# Tuning an antibody Fv against a Chloroflexota beta-propeller

The starting design was an antibody Fv set against strands and loops of a six-bladed beta-propeller from Chloroflexota.

Target sequence, possibly one domain of the protein: MQKRISETSVAVDEIAQGGSRDIWVSVGYGANLVHRYSRDGGYNFTIDGSHGAGHFNCPHGIFIDRRRDLPELYVADRANSRIQVFDLEGRLIWSFGSDF

Starting Fv: VH: QVQLQQPGAELVKPGASVKLSCKASGYDYTYYDMHWVKQRPGRGLEWIGRIYLLNGSTKYNEKFKSKATLTVDKPSSTAYMQLSSLTSEDSAVYYCARQSAIIGKAENYWGQGTTVTVSS VL: QAVVTQESALTTSPGETVTLTCRSSTGADAYRLYYNWVQEKPDHLFTGLIGGSTNRAPGVPARFSGSLIGNKAALTITGAQTEDEAIYFCALNYNGLWVFGGGTKLTVL

Modelled complex:
């Protein structure tokens, strides 16, 4: 992997969707992390996929789905060719899109 | 409220193995790492490794890979560390410490430690 | 091979502000550095204080705060109390491994 430092994607947990306005940031290339910040920019926590379906590899798109009672964070684990899905406390719910 | 119960002492012979236990009280066991830490007098703390309590996956300090084996028994909420081929260098206090699996969450609870004495 | 360095000892007085520091040798790593702070009191009583460099553990008094600038972490005690006399370890999460500093003995006189 070539060395780069960049945020890959930002998602806000919108109030219109029942959200807290917390800010989620995926960081690809090198770091391979997803961070959660409070709406004021205060750091909350980080997930790296290691306690999920495996370490993230170049995570990119993130999306918060609140259409159901249990809100879900979708993380495009791009170089692993899968999606990992977490609750908003960072706990793995399921994953899909990889080999069976 | 969360307590990690470790036996106070283990006396073992050189060349033998010992299996140290760390029993968690409470029902929410699964989204935590159990870390194991060695302390010798005057030598500070050495990290041995950790086990993810949900699925048993492990990560070890390279120094301890051939010495320590970490396991978990979920029904009893008990984590174990087996130390093999004991020598006098293994005489120490060994702690378990339960840490949230999520980076930045600060829940961190320590057992009182087990004193292992390796004597001939 | 990461090395984590802390002051060996510090002295303060009740009511004073004291800052303990923790610095790692890992300058070029691709991962963000995260420090935990742990307090050791007599009879091997360990209490986690700070996780993720800045986050106070539940039940930890508000006088304890953590910060991180670059590869230098700090634990600040604002308004030190006599019961804060202890040994304080920082633990670096380095590439999934924990590396402990040597510990700082804090004396409160």
């Amino acid at each position: 992997m070539q060395k780069r430092i960049s945020e890959t994607s930002v998602a806000v947990d919108e109030i219109a969707q029942g959200g807290s306005r917390d800010i989620w940031v995926s960081v690809g290339y090198g770091a391979n992390l997803v961070h959660r910040y409070s709406r004021d920019g205060g750091y909350n926590f980080t997930i790296d996929g290691s306690h999920g379906a495996g370490h993230f590899n170049c995570p990119h798109g993130i999306f918060i789905d609140r259409r159901r009672d249990l809100p879900e964070l979708y993380v495009a684990d791009r170089a692993n060719s899968r999606i990992q899905v977490f609750d908003l406390e960072g706990r793995l719910i399921w994953s899909f899109g990889s080999d069976f | 409220q969360v307590q990690l119960q470790q036996p106070g002492a283990e006396l073992v012979k050189p060349g033998a193995s010992v299996k140290l236990s760390c029993k968690a009280s409470g029902y929410d066991y699964t989204y935590y790492d159990m870390h194991w830490v060695k302390q010798r007098p005057g030598r500070g703390l050495e990290w041995i490794g950790r086990i993810y309590l949900l699925n048993g996956s492990t990560k070890y300090n390279e120094k301890f890979k051939s010495k320590a084996t970490l396991t978990v028994d979920k029904p009893s909420s008990t984590a174990y560390m087996q130390l093999s081929s004991l020598t006098s260098e293994d005489s120490a206090v060994y702690y378990c410490a339960r840490q949230s699996a999520i980076i930045g969450k600060a829940e961190n609870y320590w057992g009182q430690g087990t004193t292992v004495t390796v004597s001939s | 091979q990461a090395v984590v360095t802390q002051e060996s000892a510090l002295t303060t007085s009740p009511g004073e502000t004291v800052t303990l520091t923790c610095r790692s040798s890992t300058g070029a790593d691709a991962y963000r550095l995260y420090y935990n702070w742990v307090q050791e009191k007599p009879d091997h009583l360990f209490t986690g204080l700070i996780g993720g460099s800045t986050n106070r553990a539940p039940g930890v008094p508000a006088r304890f705060s953590g910060s991180l600038i670059g590869n230098k972490a700090a634990l600040t005690i604002t308004g030190a109390q006599t019961e804060d006399e202890a040994i304080y370890f920082c633990a670096l999460n380095y590439n999934g491994l924990w590396v402990f500093g040597g510990g700082t003995k804090l004396t409160v006189l």

Structures and binding effects here were all computed, so read them as predictions, not measurements. Numbering is sequential along each chain. Binder residues are labelled heavy-chain or light-chain, and unlabelled residues belong to the target.

CDR-H3 lay along a target strand, with heavy-chain I103 pairing backbones with T46 and heavy-chain I102 resting on F45, I47 and G90. Heavy-chain D33, Y52 and A101 surrounded H51, and heavy-chain K105 formed a salt bridge with E89. Light-chain R32 and N55 reached L33 and N44, respectively.

Each candidate was built from the best design so far, called the parent.

## Candidate 1

Bearing light-chain Y34F and L97I, the binder was predicted to bind more strongly. The tyrosine had only grazed L33, H35, Y43 and T46, whereas phenylalanine packed against L33 and T46. Dropping the hydroxyl may have let the ring settle against these nonpolar groups. Light-chain position 97 made no lasting contact either way. Both mutations were carried forward.

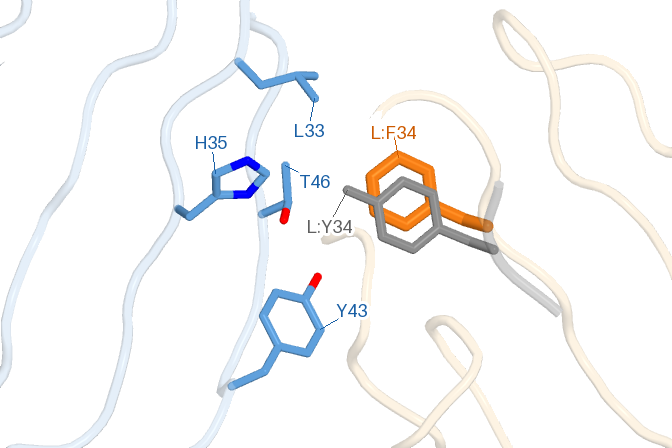
Light-chain Y34F beside target L33, H35, Y43 and T46, with the old side chain gray, the new one orange and target residues blue. These views use one predicted model apiece and draw its polar contacts as dashes; the text counts only contacts that most of the models share.

## Candidate 2

With heavy-chain I102Q and light-chain N93W present, the modelled hold tightened. Glutamine kept the F45 contact and traded I47 and G90 for hydrogen bonds to E89, including its backbone. Tryptophan reached L33 and D48, where the smaller asparagine had made no stable contact. Heavy-chain R50 also gained a hydrogen bond to S50, while heavy-chain A101 lost its bond to H51. Either mutation could have helped, and both joined the parent.

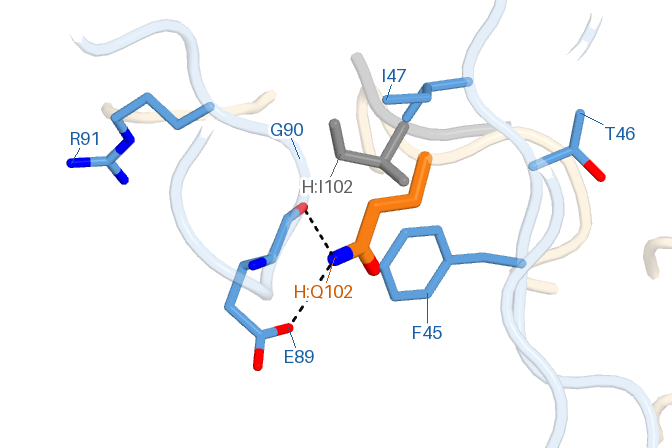
Heavy-chain I102Q near target F45, I47, E89 and G90.

## Candidate 3

The binder bearing heavy-chain Y31F with light-chain Y31I and N55A was predicted to engage more tightly than the parent. Phenylalanine added G90 to the tyrosine's contacts with E89 and R91. Light-chain I31 exchanged an S6 hydrogen bond and A31 packing for contact with V27 and a backbone hydrogen bond to H35. Alanine gave up the bond to the N44 backbone. Better nonpolar fit plausibly outweighed the lost bonds, and all three mutations were kept.

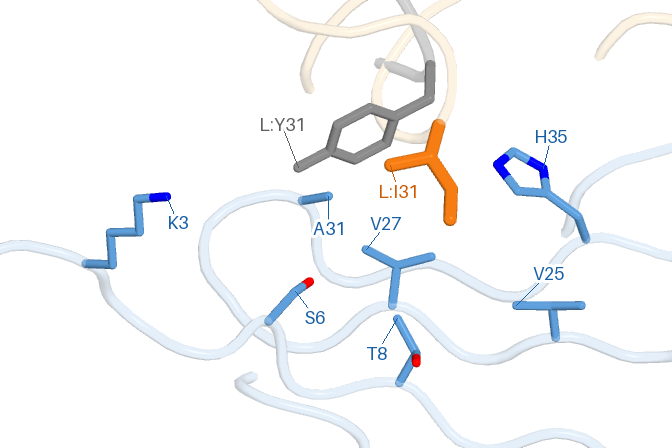
Light-chain Y31I near target S6, V27, A31 and H35.

## Candidate 4

When heavy-chain Y52R and light-chain G51A and G52H were made, predicted binding was far poorer. Arginine added hydrogen bonds to S50 and H51, histidine met H35 and Y43, and alanine made no lasting contact. However, heavy-chain R50 lost S50, and heavy-chain D33 stopped packing on H51. The new arginine may have disturbed its neighbours. The parent stayed.

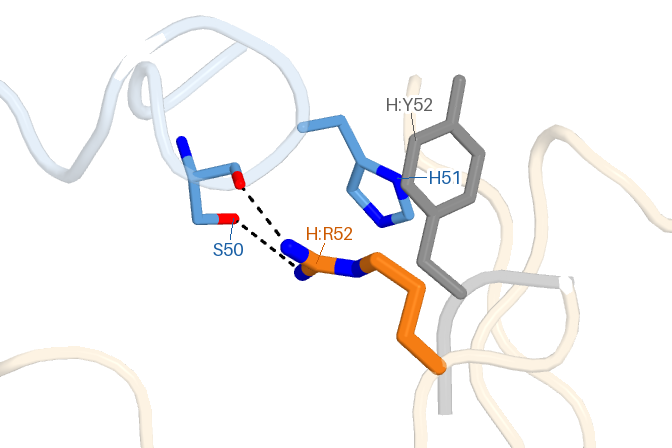
Heavy-chain Y52R beside target S50 and H51.

## Candidate 5

Bearing heavy-chain Q102W and I103L, the binder was computed to bind much less strongly. Tryptophan retained the E89 backbone bond and spread onto I47, H51, G90 and R91. Leucine kept the strand pairing but lost D48 and H51. Light-chain I31 and R32 also lost hydrogen bonds, suggesting that a reshaped CDR-H3 unsettled the other chain. Neither mutation was kept.

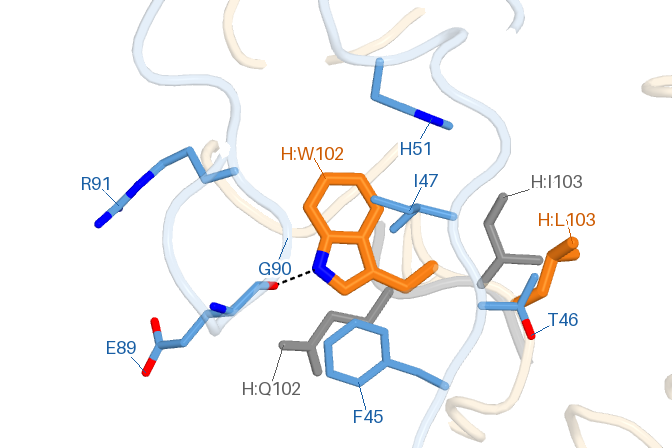
Heavy-chain Q102W and I103L among target F45, T46, I47, H51 and E89.

## Candidate 6

With heavy-chain D33R and light-chain I31L present, the predicted hold loosened. Arginine formed a salt bridge with D48 but abandoned the aspartate's hydrogen bond and packing at H51. Leucine kept the H35 bond and lost V27. The salt bridge apparently did not repay these losses, and the parent remained.

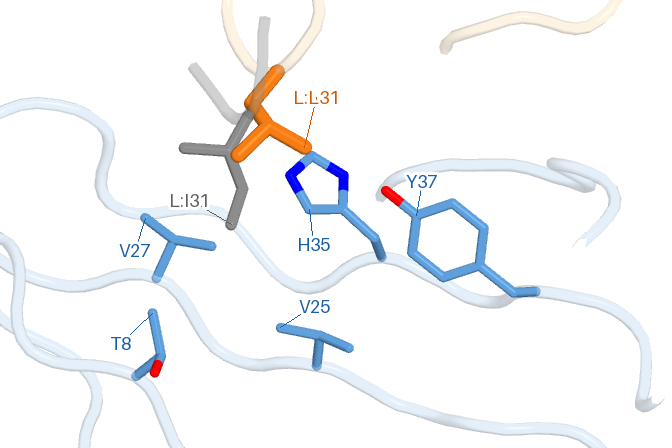
Light-chain I31L near target V27 and H35.

## Candidate 7

The binder bearing heavy-chain F31Y and Y52L with light-chain T54Y engaged far less tightly than the parent in the model. The restored heavy-chain Y31 held R91 but not E89 or G90, and leucine merely brushed the H51 that tyrosine had packed against. Light-chain Y54 found no lasting partner. Thinner packing at both heavy-chain sites probably mattered, and the set was dropped.

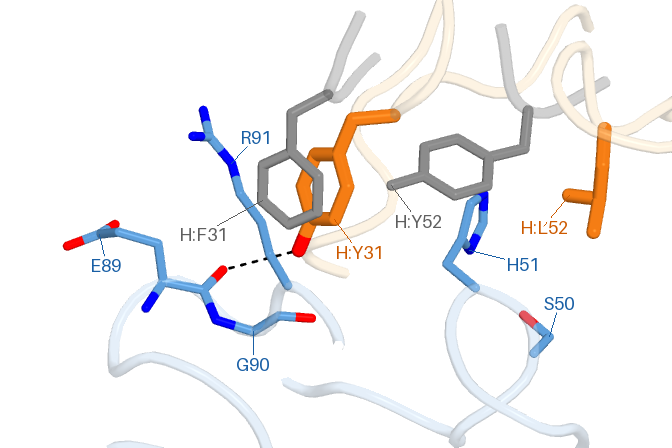
Heavy-chain F31Y and Y52L near target H51, E89, G90 and R91.

## Candidate 8

When heavy-chain Y52Q and Q102Y and light-chain F34M were made, expected binding was poorer. Glutamine kept H51 and bonded to the S50 backbone, while heavy-chain Y102 added packing on I47 and E89. Methionine touched L33, H35 and T46 instead of Y43, where the phenylalanine had come to rest. The pose shifted and heavy-chain F31 lost E89 and G90, perhaps offsetting those gains. The parent stayed.

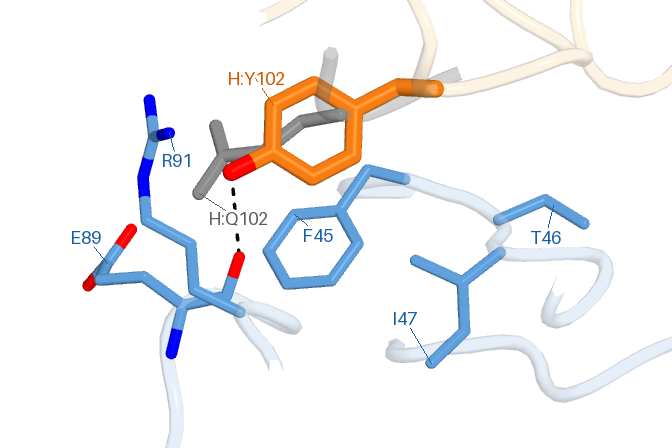
Heavy-chain Q102Y near target F45, I47 and E89.

## Candidate 9

Bearing heavy-chain D33L and Y52T, the binder was predicted to bind less strongly. Leucine lay against S50 and H51 but could not replace the aspartate's hydrogen bond. Threonine kept H51 and bonded to the S50 backbone. The binder shifted, and heavy-chain I103 lost its bond to Y43, so the effects seemed to extend into CDR-H3. Both mutations were discarded.

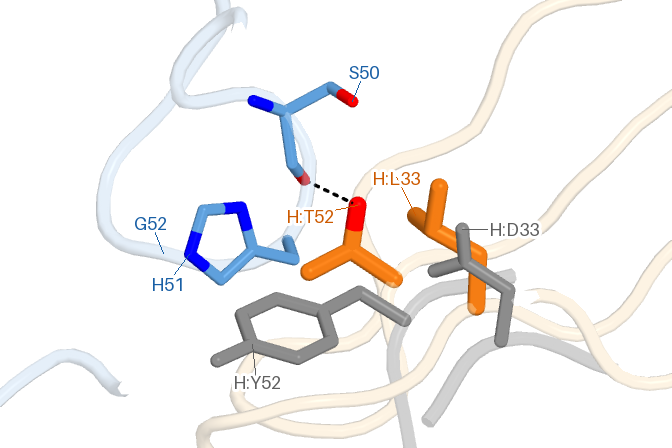
Heavy-chain Y52T and D33L near target S50 and H51, with the old binder laid onto the new pose.

## Candidate 10

With heavy-chain Q102I and light-chain W93Q present, the computed hold loosened sharply. Isoleucine packed on F45 and G90 but had no polar side chain to bond with the E89 backbone. Glutamine lost the tryptophan's contacts with L33, T46 and D48, probably for want of its broad ring. The parent was retained.

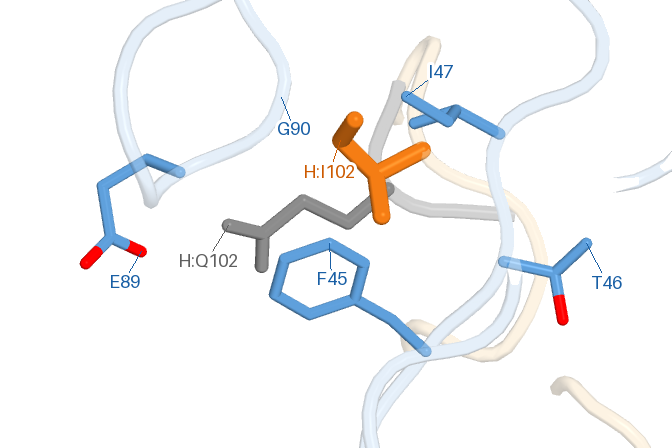
Heavy-chain Q102I near target F45, E89 and G90.

## Candidate 11

The binder bearing heavy-chain Q102I and light-chain I31Y was predicted to engage far less tightly than the parent. Isoleucine again lost the E89 bond, while tyrosine only skimmed V27 and lost the H35 bond. Both restored starting residues, and the result supported the parent's pair without separating their contributions. Neither was kept.

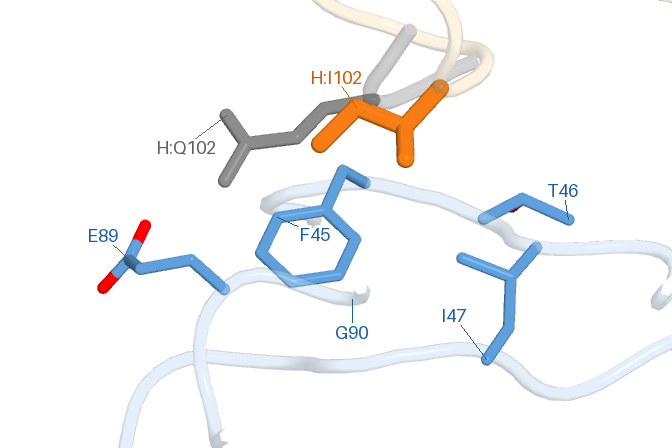
Heavy-chain Q102I beside target F45, I47 and E89.

## Candidate 12

When heavy-chain D33N, Y52N and G104T were made, modelled binding was much poorer. Heavy-chain N33 bonded to S50 and H51, whereas heavy-chain N52 traded H51 packing for an S50 backbone bond. Threonine bonded to Y43 and T46, but the pose moved and heavy-chain I103 lost Y43 and H51. A branched side chain may have crowded the space glycine left open. The parent stayed.

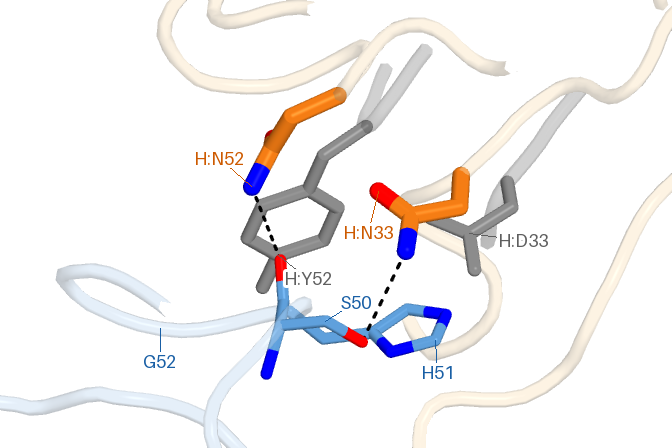
Heavy-chain D33N and Y52N near target S50 and H51, with the old binder laid onto the new pose.

## Candidate 13

Bearing heavy-chain I103L and light-chain R32L, the binder was expected to bind less strongly. Heavy-chain L103 preserved its backbone bonds but swapped H51 for I47. Light-chain L32 lost the arginine's packing and hydrogen bond at Y29, and neighbouring light-chain I31 let go of V27 and H35. The long, polar arginine may have steadied CDR-L1. Both mutations were dropped.

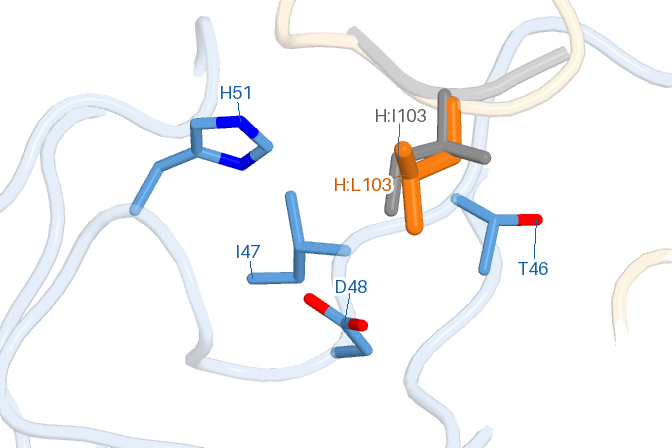
Heavy-chain I103L among target T46, I47, D48 and H51.

## Candidate 14

With heavy-chain D33S, G104T and K105R present, the predicted hold loosened greatly. Serine still bonded to H51, and arginine matched the lysine's contacts with N44 and F45. Threonine again bonded to Y43 and T46, while the pose shifted and heavy-chain I103 lost Y43 and H51. That repetition made G104T a suspect, although both candidates carrying it also replaced heavy-chain D33. The parent remained.

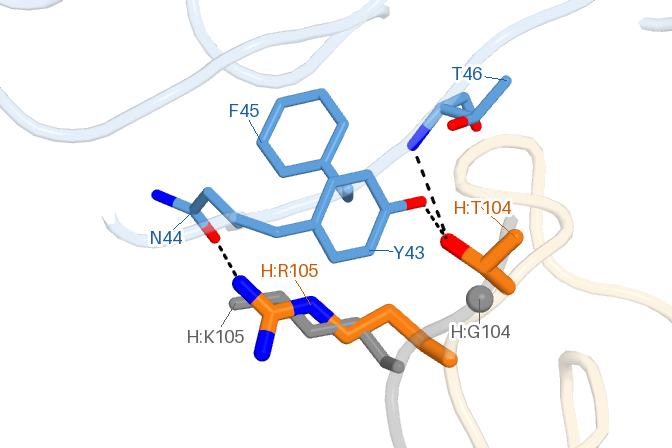
Heavy-chain G104T and K105R along target Y43, N44, F45 and T46.

## Candidate 15

The binder bearing heavy-chain F31N and I103S was computed to engage much less tightly than the parent. Asparagine bonded to the E89 backbone but packed only against R91. Serine maintained the strand pairing yet lost D48 and H51, and the pose shifted. Small polar side chains probably left too little packing, and neither was kept.

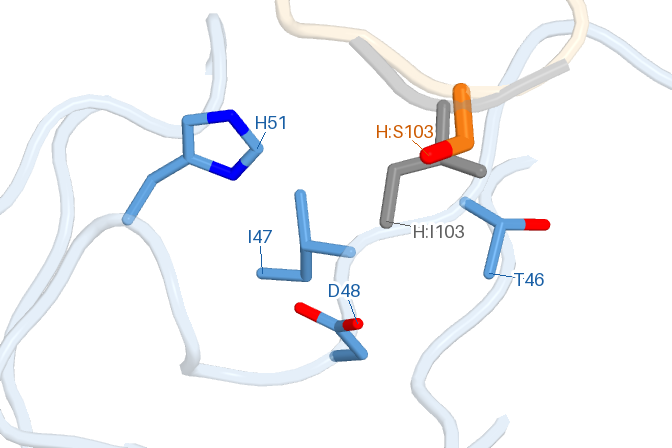
Heavy-chain I103S near target T46, D48 and H51.

## Candidate 16

When heavy-chain F31D and Q102N and light-chain I31L were made, predicted binding was far poorer. Aspartate replaced the ring's packing with a salt bridge to R91. Asparagine and leucine reproduced their predecessors' contacts, so local contacts revealed no penalty for either. Lost aromatic packing, or a negative charge near E89, could have been responsible. The parent stayed.

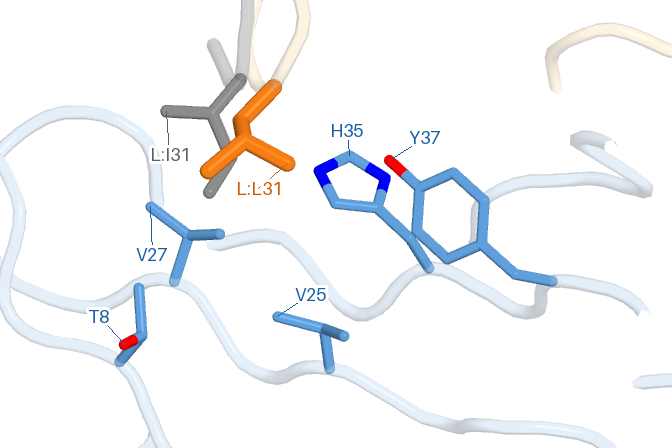
Light-chain I31L beside target V25, V27 and H35.

## The best design and what the target wants

Candidate 3 was the best overall, with a confidently modelled interface and far better predicted binding than the start. It carried heavy-chain Y31F and I102Q, plus light-chain Y31I, Y34F, N55A, N93W and L97I.

Final Fv: VH: QVQLQQPGAELVKPGASVKLSCKASGYDYTFYDMHWVKQRPGRGLEWIGRIYLLNGSTKYNEKFKSKATLTVDKPSSTAYMQLSSLTSEDSAVYYCARQSAQIGKAENYWGQGTTVTVSS VL: QAVVTQESALTTSPGETVTLTCRSSTGADAIRLFYNWVQEKPDHLFTGLIGGSTARAPGVPARFSGSLIGNKAALTITGAQTEDEAIYFCALWYNGIWVFGGGTKLTVL

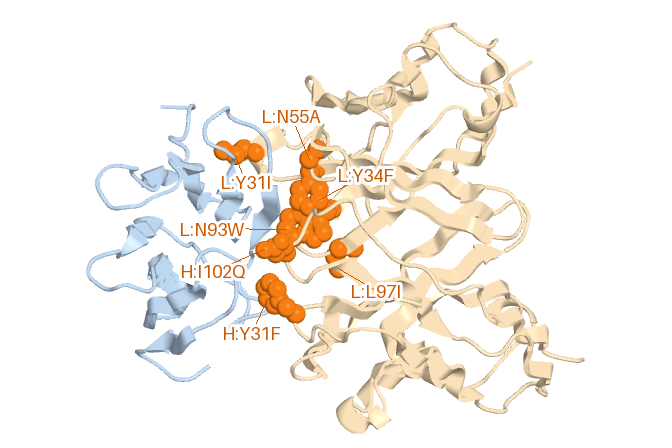
The final complex, with the target pale blue, the binder pale orange and side chains that differ from the start as orange spheres.

Since mutations always came in groups, individual preferences remained inferences. In CDR-H3, the predictions favored heavy-chain I103 pairing with T46 and packing against H51, beside a small heavy-chain G104. Heavy-chain Q102 supplied a medium-length polar side chain for F45 and the E89 backbone, and heavy-chain K105 covered N44 and F45. Around S50 and H51, they favored heavy-chain D33 and R50 for hydrogen bonding and an aromatic heavy-chain Y52 for packing.

At the flanks, the predictions favored nonpolar surfaces: heavy-chain F31 across E89 to R91, light-chain I31 on V27, light-chain F34 on Y43, and light-chain W93 over L33, T46 and D48. Light-chain R32 added a long, polar reach to Y29.

They disfavored combinations that enlarged heavy-chain positions 102 or 104, replaced the residues around H51, or traded packing for a salt bridge. New contacts were repeatedly accompanied by weaker predicted binding when existing ones elsewhere gave way.